The target is a ferric iron reductase from Streptomyces, possibly a single domain of it: MSGGAGPAAEVDAIGGFFALRTGTQHTVPADGPAATLAAVYAGDDGPLDRRIDRVAARLGIEERRVAASIAHLGLAARLWSVALGHAALHGTLPALHPADLRWSPDHSSPDDLLLTDPHSLPASVETIRRTVQDGHLVPLAAALRRSTRISPGLLRGNAGSALAGAS

The starting design is a 72-residue minibinder: SEFDLRELLRYALSFGFSEEEARAFRDRFKANAEKAIRKYREKYPDDPEKARQFEEKLYRFLRSFDEVLSAA

In silico complex, binder last:
């Protein structure tokens, strides 16, 4: 029964900026419903649309595809930060399964993500590839292409840096 | 023994970060981790060893990051 003292609890105790809110924080912020990232990847476009609109408004971006590229990079960077920070500080990777991650696109880190079933996985390239790349970044790119009709060439593995030339 | 942080960093950089983006991420990681260490010391003044261990891990991470960036 050392779950409260496990790596997920240590992440919560140390890192306000790397904090991944965990299952003891069950409630979604009151100013908007959160969906799981699994639901987003399976076709719930609302959260992505809200995030893209927020990015476009904040940066004065007229072209929606550019705002989508920035939103893509932002969520990708957020997921990499949590994974790499956890590995650096605790020597393990957090179990970032899309069905266990609630995302509030109207909030900034750390209030944007809640991991509802925290536990740790071995720190390895295979595990980070499976949990971050395959679990999130591949389906996120697919969801963004669906929502914004961006061609596959525009959302290459380089976090959408190729989008600058595509409109 | 358990893992090589440099391999994780190389993989992450190969996915989607330009060198400029990776450097910006590194700088933000450093600033936020130093802030977290300061907050930890303020909140738990009776636990200076954990704060020092955390600080050592931060600088090990930053050295690993710098090694990966200079090799790229």
């Amino acid at each position: 029964m050392s779950g409260g003292a496990g790596p997920a609890a240590e992440v919560d105790a140390i890192g306000g900026f790397f904090a991944l809110r965990t299952g003891t924080q069950h409630t979604v912020p009151a100013d908007g419903p959160a969906a799981t990232l699994a639901a987003v990847y399976a076709g719930d476009d609302g959260p992505l649309d809200r995030r893209i609109d927020r990015v476009a408004a904040r940066l004065g971006i007229e072209e929606r595809r550019v705002a989508a590229s920035i939103a893509h990079l932002g969520l990708a960077a957020r997921l990499w930060s949590v994974a790499l920070g956890h590995a650096a500080l605790h020597g393990t990777l957090p179990a970032l399964h899309p069905a266990d991650l609630r995302w509030s696109p109207d909030h900034s880190s750390p209030d944007d993500l809640l991991l509802t079933d925290p536990h740790s996985l071995p720190a390895s390239v295979e595990t980070i590839r499976r949990t971050v790349q395959d679990g999130h970044l591949v389906p996120l790119a697919a969801a963004l292409r669906r929502s914004t009709r961006i061609s596959p060439g525009l959302l290459r593995g380089n976090a959408g840096s190729a989008l600058a030339g595509a409109s | 023994s358990e893992f090589d942080l440099r391999e994780l960093l190389r993989y992450a950089l190969s996915f989607g970060f330009s060198e400029e983006e990776a450097r910006a991420f590194r700088d933000r990681f450093k600033a936020n981790a130093e802030k977290a260490i300061r907050k930890y010391r303020e909140k738990y003044p009776d636990d200076p060893e954990k704060a020092r261990q955390f600080e050592e891990k931060l600088y090990r991470f930053l050295r690993s990051f710098d090694e990966v960036l200079s090799a790229a």

The site is a largely hydrophobic helical surface around the target's Trp80 and Leu84. On one side lie the target's Val125, Ile128 and Arg129, and on the other a loop carrying its Ile14, Phe17 and Phe18. The binder meets this surface with three helices.

All structures and binding effects here are computational predictions, with no experimental measurements behind them. Each mutant carries several substitutions in the binder and is compared with the working design, the best one so far.

## Phe17, Ala33, Tyr40 and Lys57

What does F17N/A33M/Y40T/K57R do? The binder's Phe17 rests on the target's Ala77 and Trp80, and its Lys57 touches target Leu89 and hydrogen-bonds to that residue's backbone. Ala33 has no steady partner, and Tyr40 grazes target Ala13.

The mutant is predicted to bind worse, in a shifted pose. Arg57 keeps the lysine's contacts and Met33 reaches target Leu89, but Asn17 and Thr40 hold nothing steadily. Losing the ring beside target Trp80 is a plausible cause.

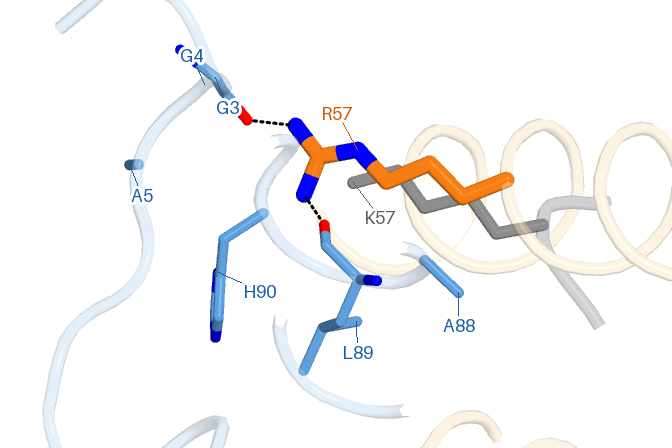
K57R near target Ala88, Leu89 and His90, with the old side chain gray, the new one orange and target residues blue. These views use one predicted model apiece and draw its polar contacts as dashes; the text follows the consensus of the predictions, so the two can differ.

## Glu7, Glu21 and Phe29

How does E7I/E21N/F29N fare? Binder Glu7 and Glu21 only brush target Val125 and Leu73 respectively, while Phe29 lies against target Phe18 and Gly85.

The modelled interaction gets much weaker. Ile7 adds little and Asn21 finds target Ala164. Asn29 keeps target Phe18 but loses Gly85, and as the pose moves, binder Phe17 leaves target Trp80. A small amide probably fills this nonpolar space poorly.

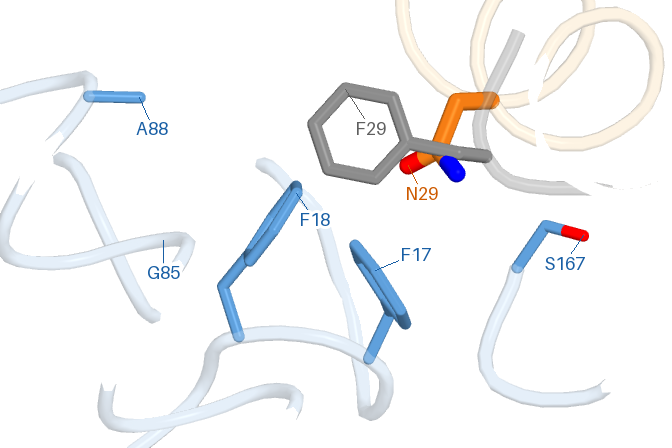
F29N with target Phe17, Phe18 and Gly85.

## Leu8, Ala12 and Ala36

Can the binder take L8M/A12G/A36D? Its Leu8 sits against the target's Ser124, Val125 and Ile128, its Ala12 against Trp80, and its Ala36 against Ile14.

The combination is predicted to be very damaging, and no reliable pose emerges. Glycine may loosen the first helix, and aspartate puts charge where a methyl group met a hydrophobic partner, but the effects cannot be separated.

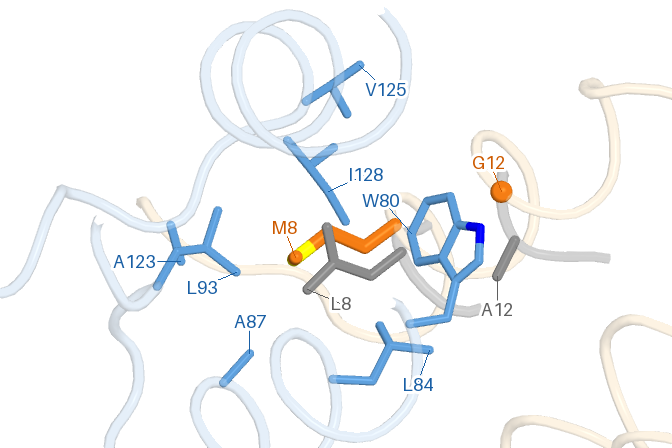
L8M and A12G with target Trp80, Leu84, Val125 and Ile128.

## Tyr11, Ala12 and Asn32

What happens with Y11V/A12F/N32D? Binder Tyr11 spans the target's Trp80, Val125, Ile128, Arg129 and Gln133. Beside it, Ala12 touches only Trp80, while Asn32 meets the target's Phe17.

This mutant is predicted to bind better and becomes the working design. Val11 keeps the tyrosine's partners except Gln133, and Phe12 covers both Trp80 and Leu84 of the target. Asp32 touches target Gly16 and Phe18 and hydrogen-bonds to the backbone of target Phe17. Moving the bulk along the helix may fill the hydrophobic surface better, though the hydrogen bond could matter as much.

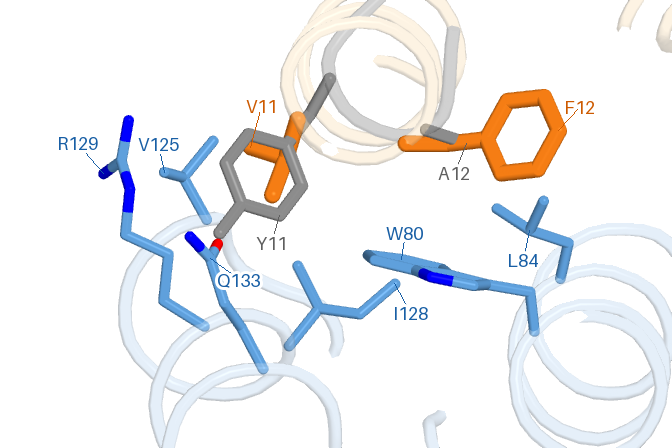
Y11V and A12F with target Trp80, Leu84, Val125 and Ile128.

## Leu8, Ser18 and Tyr44

Where does L8Q/S18H/Y44N lead? Binder Leu8 still occupies the patch at target Val125 and Ile128. Ser18 skims target Gly160, and Tyr44 leans on target Glu10.

Predicted binding is far worse, with no trustworthy placement of the binder. Glutamine's polar tip seems a poor match for the aliphatic patch, although the two loop substitutions may contribute.

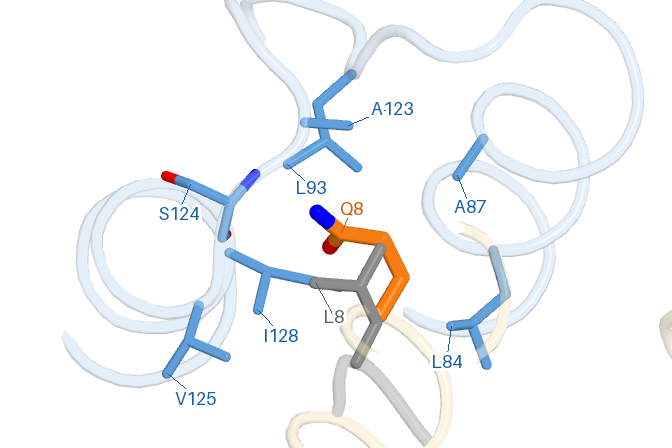
L8Q laid onto the earlier design's pose, near target Ser124, Val125 and Ile128.

## Phe3, Glu20, Glu21 and Phe25

What about F3M/E20Q/E21M/F25Y? Binder Phe3 covers target Ala87, Gly91 and Ala123, and Phe25 nestles among the target's Phe17, Ala77, Trp80, Ser81 and Leu84. Glu20 touches target Ala164. Glu21 meets target Ala159, Gly160 and Leu163, hydrogen-bonding to the Gly160 backbone.

The set is predicted to destabilize the complex, and the pose shifts. Met3 and Gln20 have no lasting contacts, and Met21 loses the hydrogen bond. Tyr25 hydrogen-bonds to target Ser81 and touches Leu163, but gives up the phenylalanine's broad packing, which a polar contact probably cannot replace.

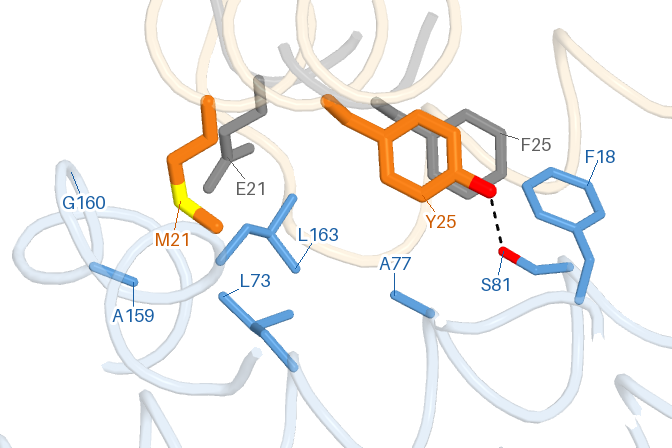
F25Y and E21M with target Ala77, Ser81, Gly160 and Leu163.

## Phe3, Lys43 and Lys57

How does the complex respond to F3M/K43F/K57I? Binder Phe3 lies on the small residues around target Gly91, Lys43 forms a salt bridge with target Glu10, and Lys57 bonds to the backbone of target Leu89.

The mutant is predicted to bind much more weakly, and its position is uncertain. Neither hydrophobic replacement can make its lysine's polar interaction, which may add to any cost of losing the ring at position 3.

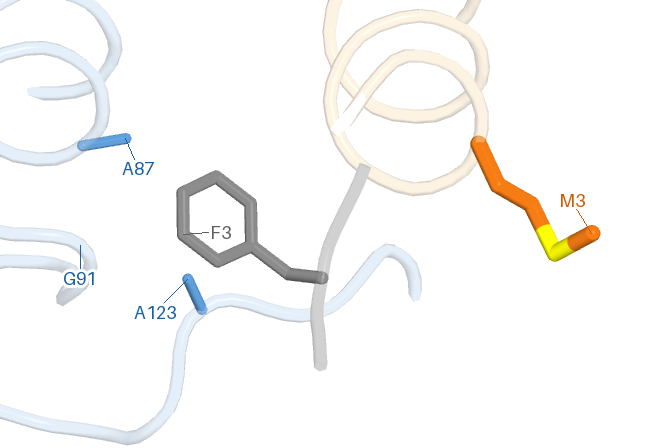
F3M laid onto the earlier design's pose, beside target Ala87, Gly91 and Ala123.

## Ser18, Arg28, Tyr44 and Phe61

Is there room for S18A/R28A/Y44H/F61Y? Binder Ser18 barely reaches target Gly160, Arg28 lies on the target's Phe17, and Tyr44 meets target Glu10. Phe61 sits on target Leu84 and Ala88.

The modelled interaction becomes far weaker, leaving no dependable pose. Alanine lacks the arginine's reach, and tyrosine brings a hydroxyl to a nonpolar spot. Either might be responsible.

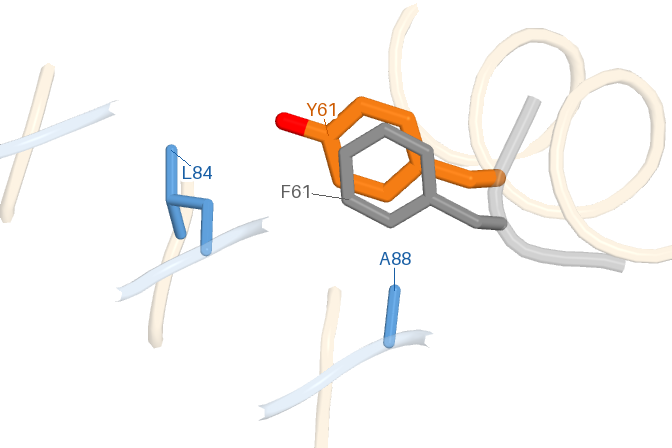
F61Y beside target Leu84 and Ala88.

## Leu5, Leu8, Val11 and Glu21

What follows from L5V/L8K/V11A/E21Q? Binder Leu5 touches target Ala87 and Ala88, Leu8 and Val11 share target Val125 and Ile128, and Glu21 bonds to the backbone of target Gly160.

These substitutions are predicted to be severely damaging, and the binder has no convincing placement. Shrinking two hydrophobic side chains and putting a charge between them likely spoils the first helix's binding face.

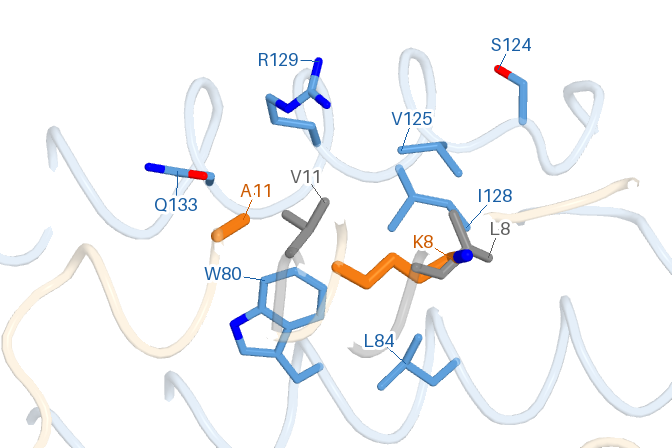
L8K and V11A with target Trp80, Val125, Ile128 and Arg129.

## Glu21, Phe29, Tyr40 and Phe54

Does E21W/F29V/Y40L/F54M make a difference? Binder Glu21 sits by target Ala159, Gly160 and Leu163, and Phe29 by Phe18 and Gly85. Tyr40 touches the target's Pro7 and Val11, and Phe54 shares that valine.

The set is predicted to be tolerated, with about the same binding, so it is not carried forward. In a shifted pose, Trp21 reaches target Leu73 and Ala77, Val29 keeps Phe18, Leu40 grazes Ala13, and Met54 meets Glu10 and Leu89. These gains may be offset by losses, including binder Phe17's contact with target Trp80.

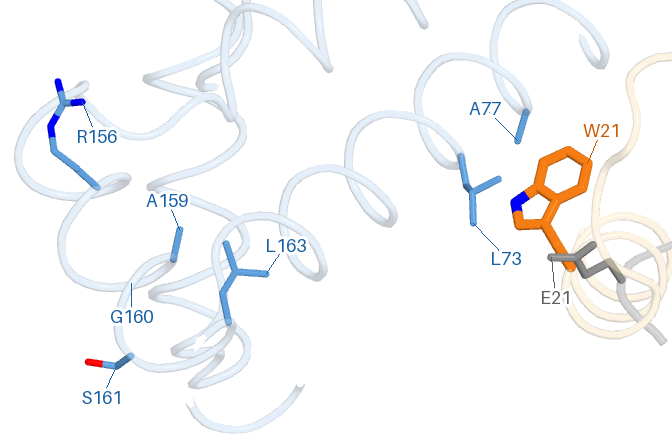
E21W with target Leu73, Ala77, Gly160 and Leu163.

## Ser14, Tyr40, Lys43 and Phe54

What comes of S14E/Y40V/K43A/F54Y? Binder Ser14 has no steady partner. Tyr40, Lys43 and Phe54 face the target's N-terminal stretch, the rings touching its Val11 and the lysine pairing with its Glu10.

The mutant is predicted to bind more tightly and takes over as the working design. Glu14 forms a salt bridge with target Arg129. Val40 and Tyr54 both settle on target Ile14, and Tyr54 also reaches Leu89. Elsewhere, binder Arg28 gains a hydrogen bond to target Ser109. Ala43 gives up the old salt bridge, so the new charge pair and repacking apparently outweigh that loss.

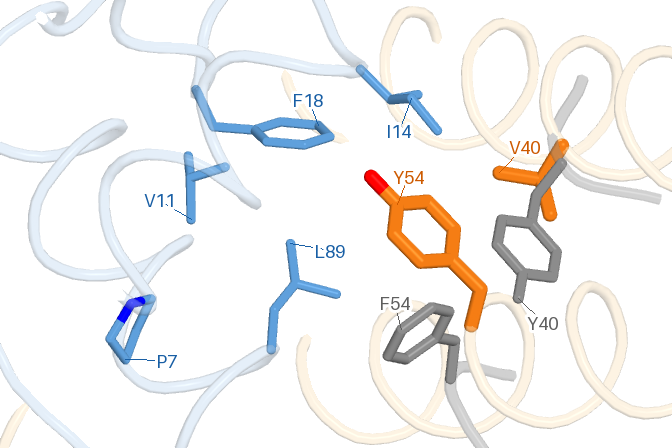
F54Y and Y40V with the target's Pro7, Val11, Ile14 and Leu89.

## Phe3, Val11, Phe17 and Arg28

What is the effect of F3R/V11E/F17G/R28G? Binder Phe3 covers target Ala87, Gly91 and Ala123, while Val11 and Phe17 both touch target Trp80. Arg28 contacts the target's Phe17 and Ser109.

Binding is predicted to be far worse, with no credible pose. Charges replace two hydrophobic side chains and glycines remove two others' contacts, so a widespread loss of packing is the likely reason.

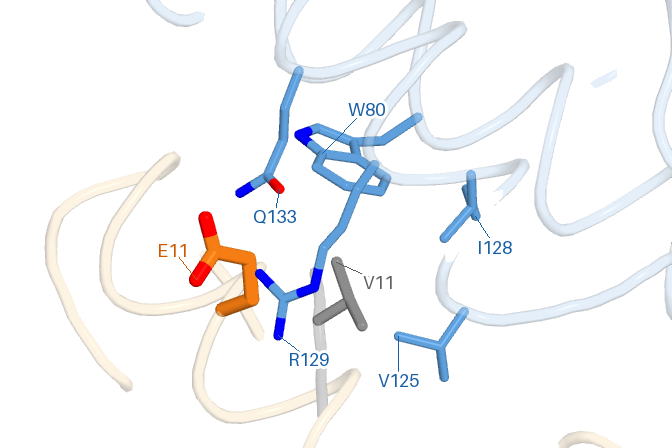
V11E laid onto the earlier design's pose, among target Trp80, Val125, Ile128 and Arg129.

## Phe15, Ala36 and Lys57

How does F15I/A36I/K57L compare? Binder Phe15 fits against target Ala76, Trp80 and Leu137, Ala36 against Ile14, and Lys57 against Leu89 and its backbone.

The mutant is predicted to destabilize the complex greatly, and cannot be placed with confidence. All the new residues are hydrophobic, but isoleucine may be too short at position 15 and too bulky at 36, and leucine cannot donate the lysine's hydrogen bond.

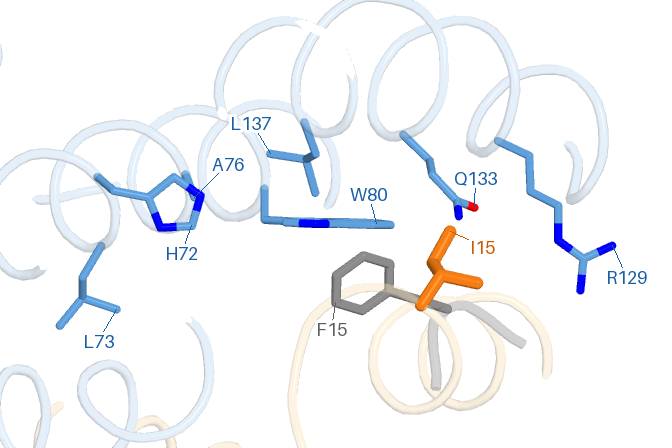
F15I with target Ala76, Trp80 and Leu137.

## Val11, Phe12 and Lys57

And V11L/F12M/K57I? Binder Val11 sits among target Trp80, Val125, Ile128 and Arg129, Phe12 bridges Trp80 and Leu84, and Lys57 hydrogen-bonds at Leu89.

The modelled interaction weakens sharply, and no pose is reliable. Size alone is an unlikely explanation at position 11, which once held tyrosine. The lost ring at 12 and the lost hydrogen bond at 57 are both candidates.

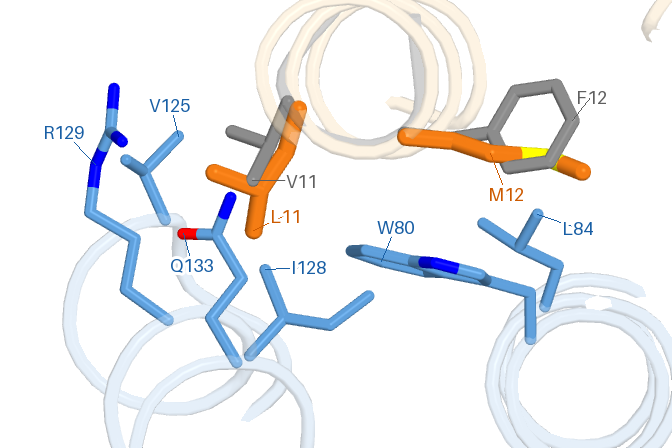
V11L and F12M laid onto the earlier design's pose, near target Trp80, Leu84 and Ile128.

## Phe3, Leu5, Leu8 and Leu58

What does F3A/L5D/L8V/L58K bring? Binder Phe3 and Leu5 share target Ala87, Leu8 touches target Ser124, Val125 and Ile128, and Leu58 lies on target Phe18 and Leu89.

This mutant is predicted to bind far more weakly. Ala3 and Asp5 make no steady contacts, Val8 loses target Ser124, and Lys58 only brushes Leu89. Binder Val11 also loses target Val125 and Ile128, suggesting that the first helix's contacts support one another.

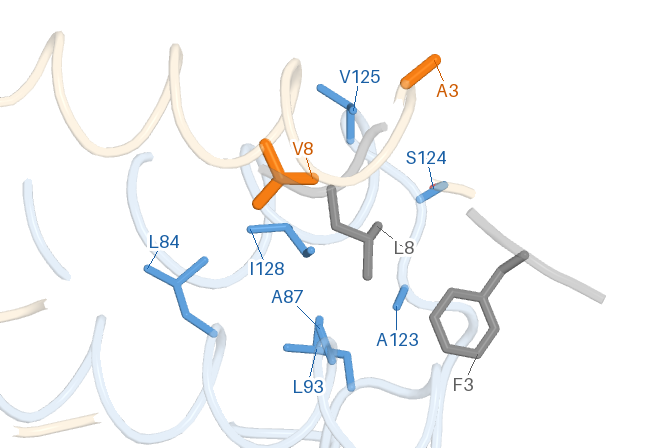
L8V and F3A with target Ala87, Ala123, Val125 and Ile128.

## Leu8, Val40 and Phe61

How does L8E/V40S/F61A turn out? In the binder, Leu8 covers the patch at target Val125 and Ile128, Val40 touches target Ile14, and Phe61 rests on target Leu84 and Ala88.

The prediction is for much worse binding. Glu8 retains only target Ile128, Ser40 loses its hold, and Ala61 scarcely reaches Ala88. Hydrophobic packing thins on every helix at once, which probably explains the drop.

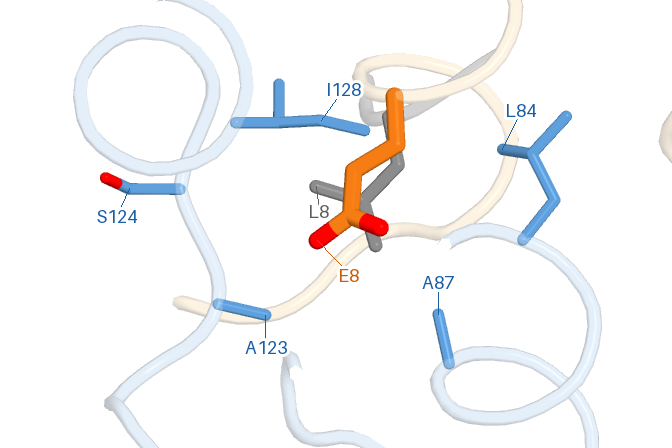
L8E near target Ser124 and Ile128, with the old binder laid onto the new pose.

## What the target wants

The best design overall carries Y11V/A12F/S14E/N32D/Y40V/K43A/F54Y. It is predicted to bind far better than the start, with a confidently modelled interface.

Its sequence is: SEFDLRELLRVFLEFGFSEEEARAFRDRFKADAEKAIRKVREAYPDDPEKARQYEEKLYRFLRSFDEVLSAA

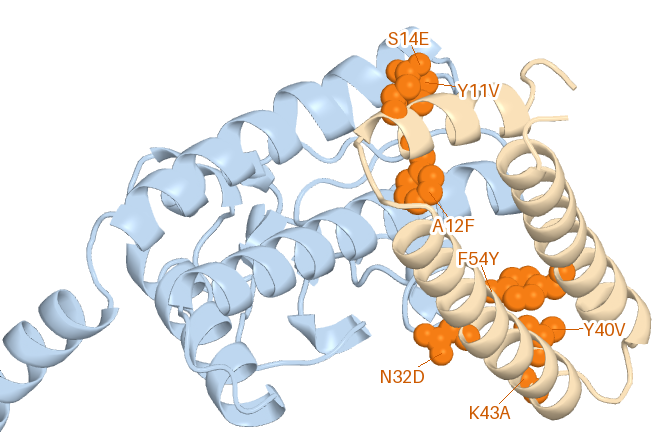
The whole final complex, with the target pale blue, the binder pale orange and side chains that differ from the start as orange spheres.

The predictions favor a continuous hydrophobic face over the target's Trp80 and Leu84, built from binder phenylalanines at 12, 15, 17, 25 and 61, with Leu9 and Val11 alongside. Binder Phe3 and Leu5 cover the area around target Ala87. Leu8 suits target Val125 and Ile128, and every mutant that replaced it is predicted to bind far worse, though it never changed alone. Toward target Ile14, Phe18 and Leu89, the favored binder residues are Ala36, Val40, Tyr54, Leu58 and a hydrophobic side chain at 29.

Polar residues are favored where they have a specific partner: binder Glu14 with target Arg129, Arg28 with Ser109, Asp32 with the backbone of target Phe17, and Lys57 with the backbone of Leu89. Since substitutions always came in groups, each position's role remains an inference. Taken together, the predictions argue against putting charges, polar groups or glycine into the hydrophobic face, trimming its central rings, or replacing binder Lys57 with a side chain that cannot hydrogen-bond.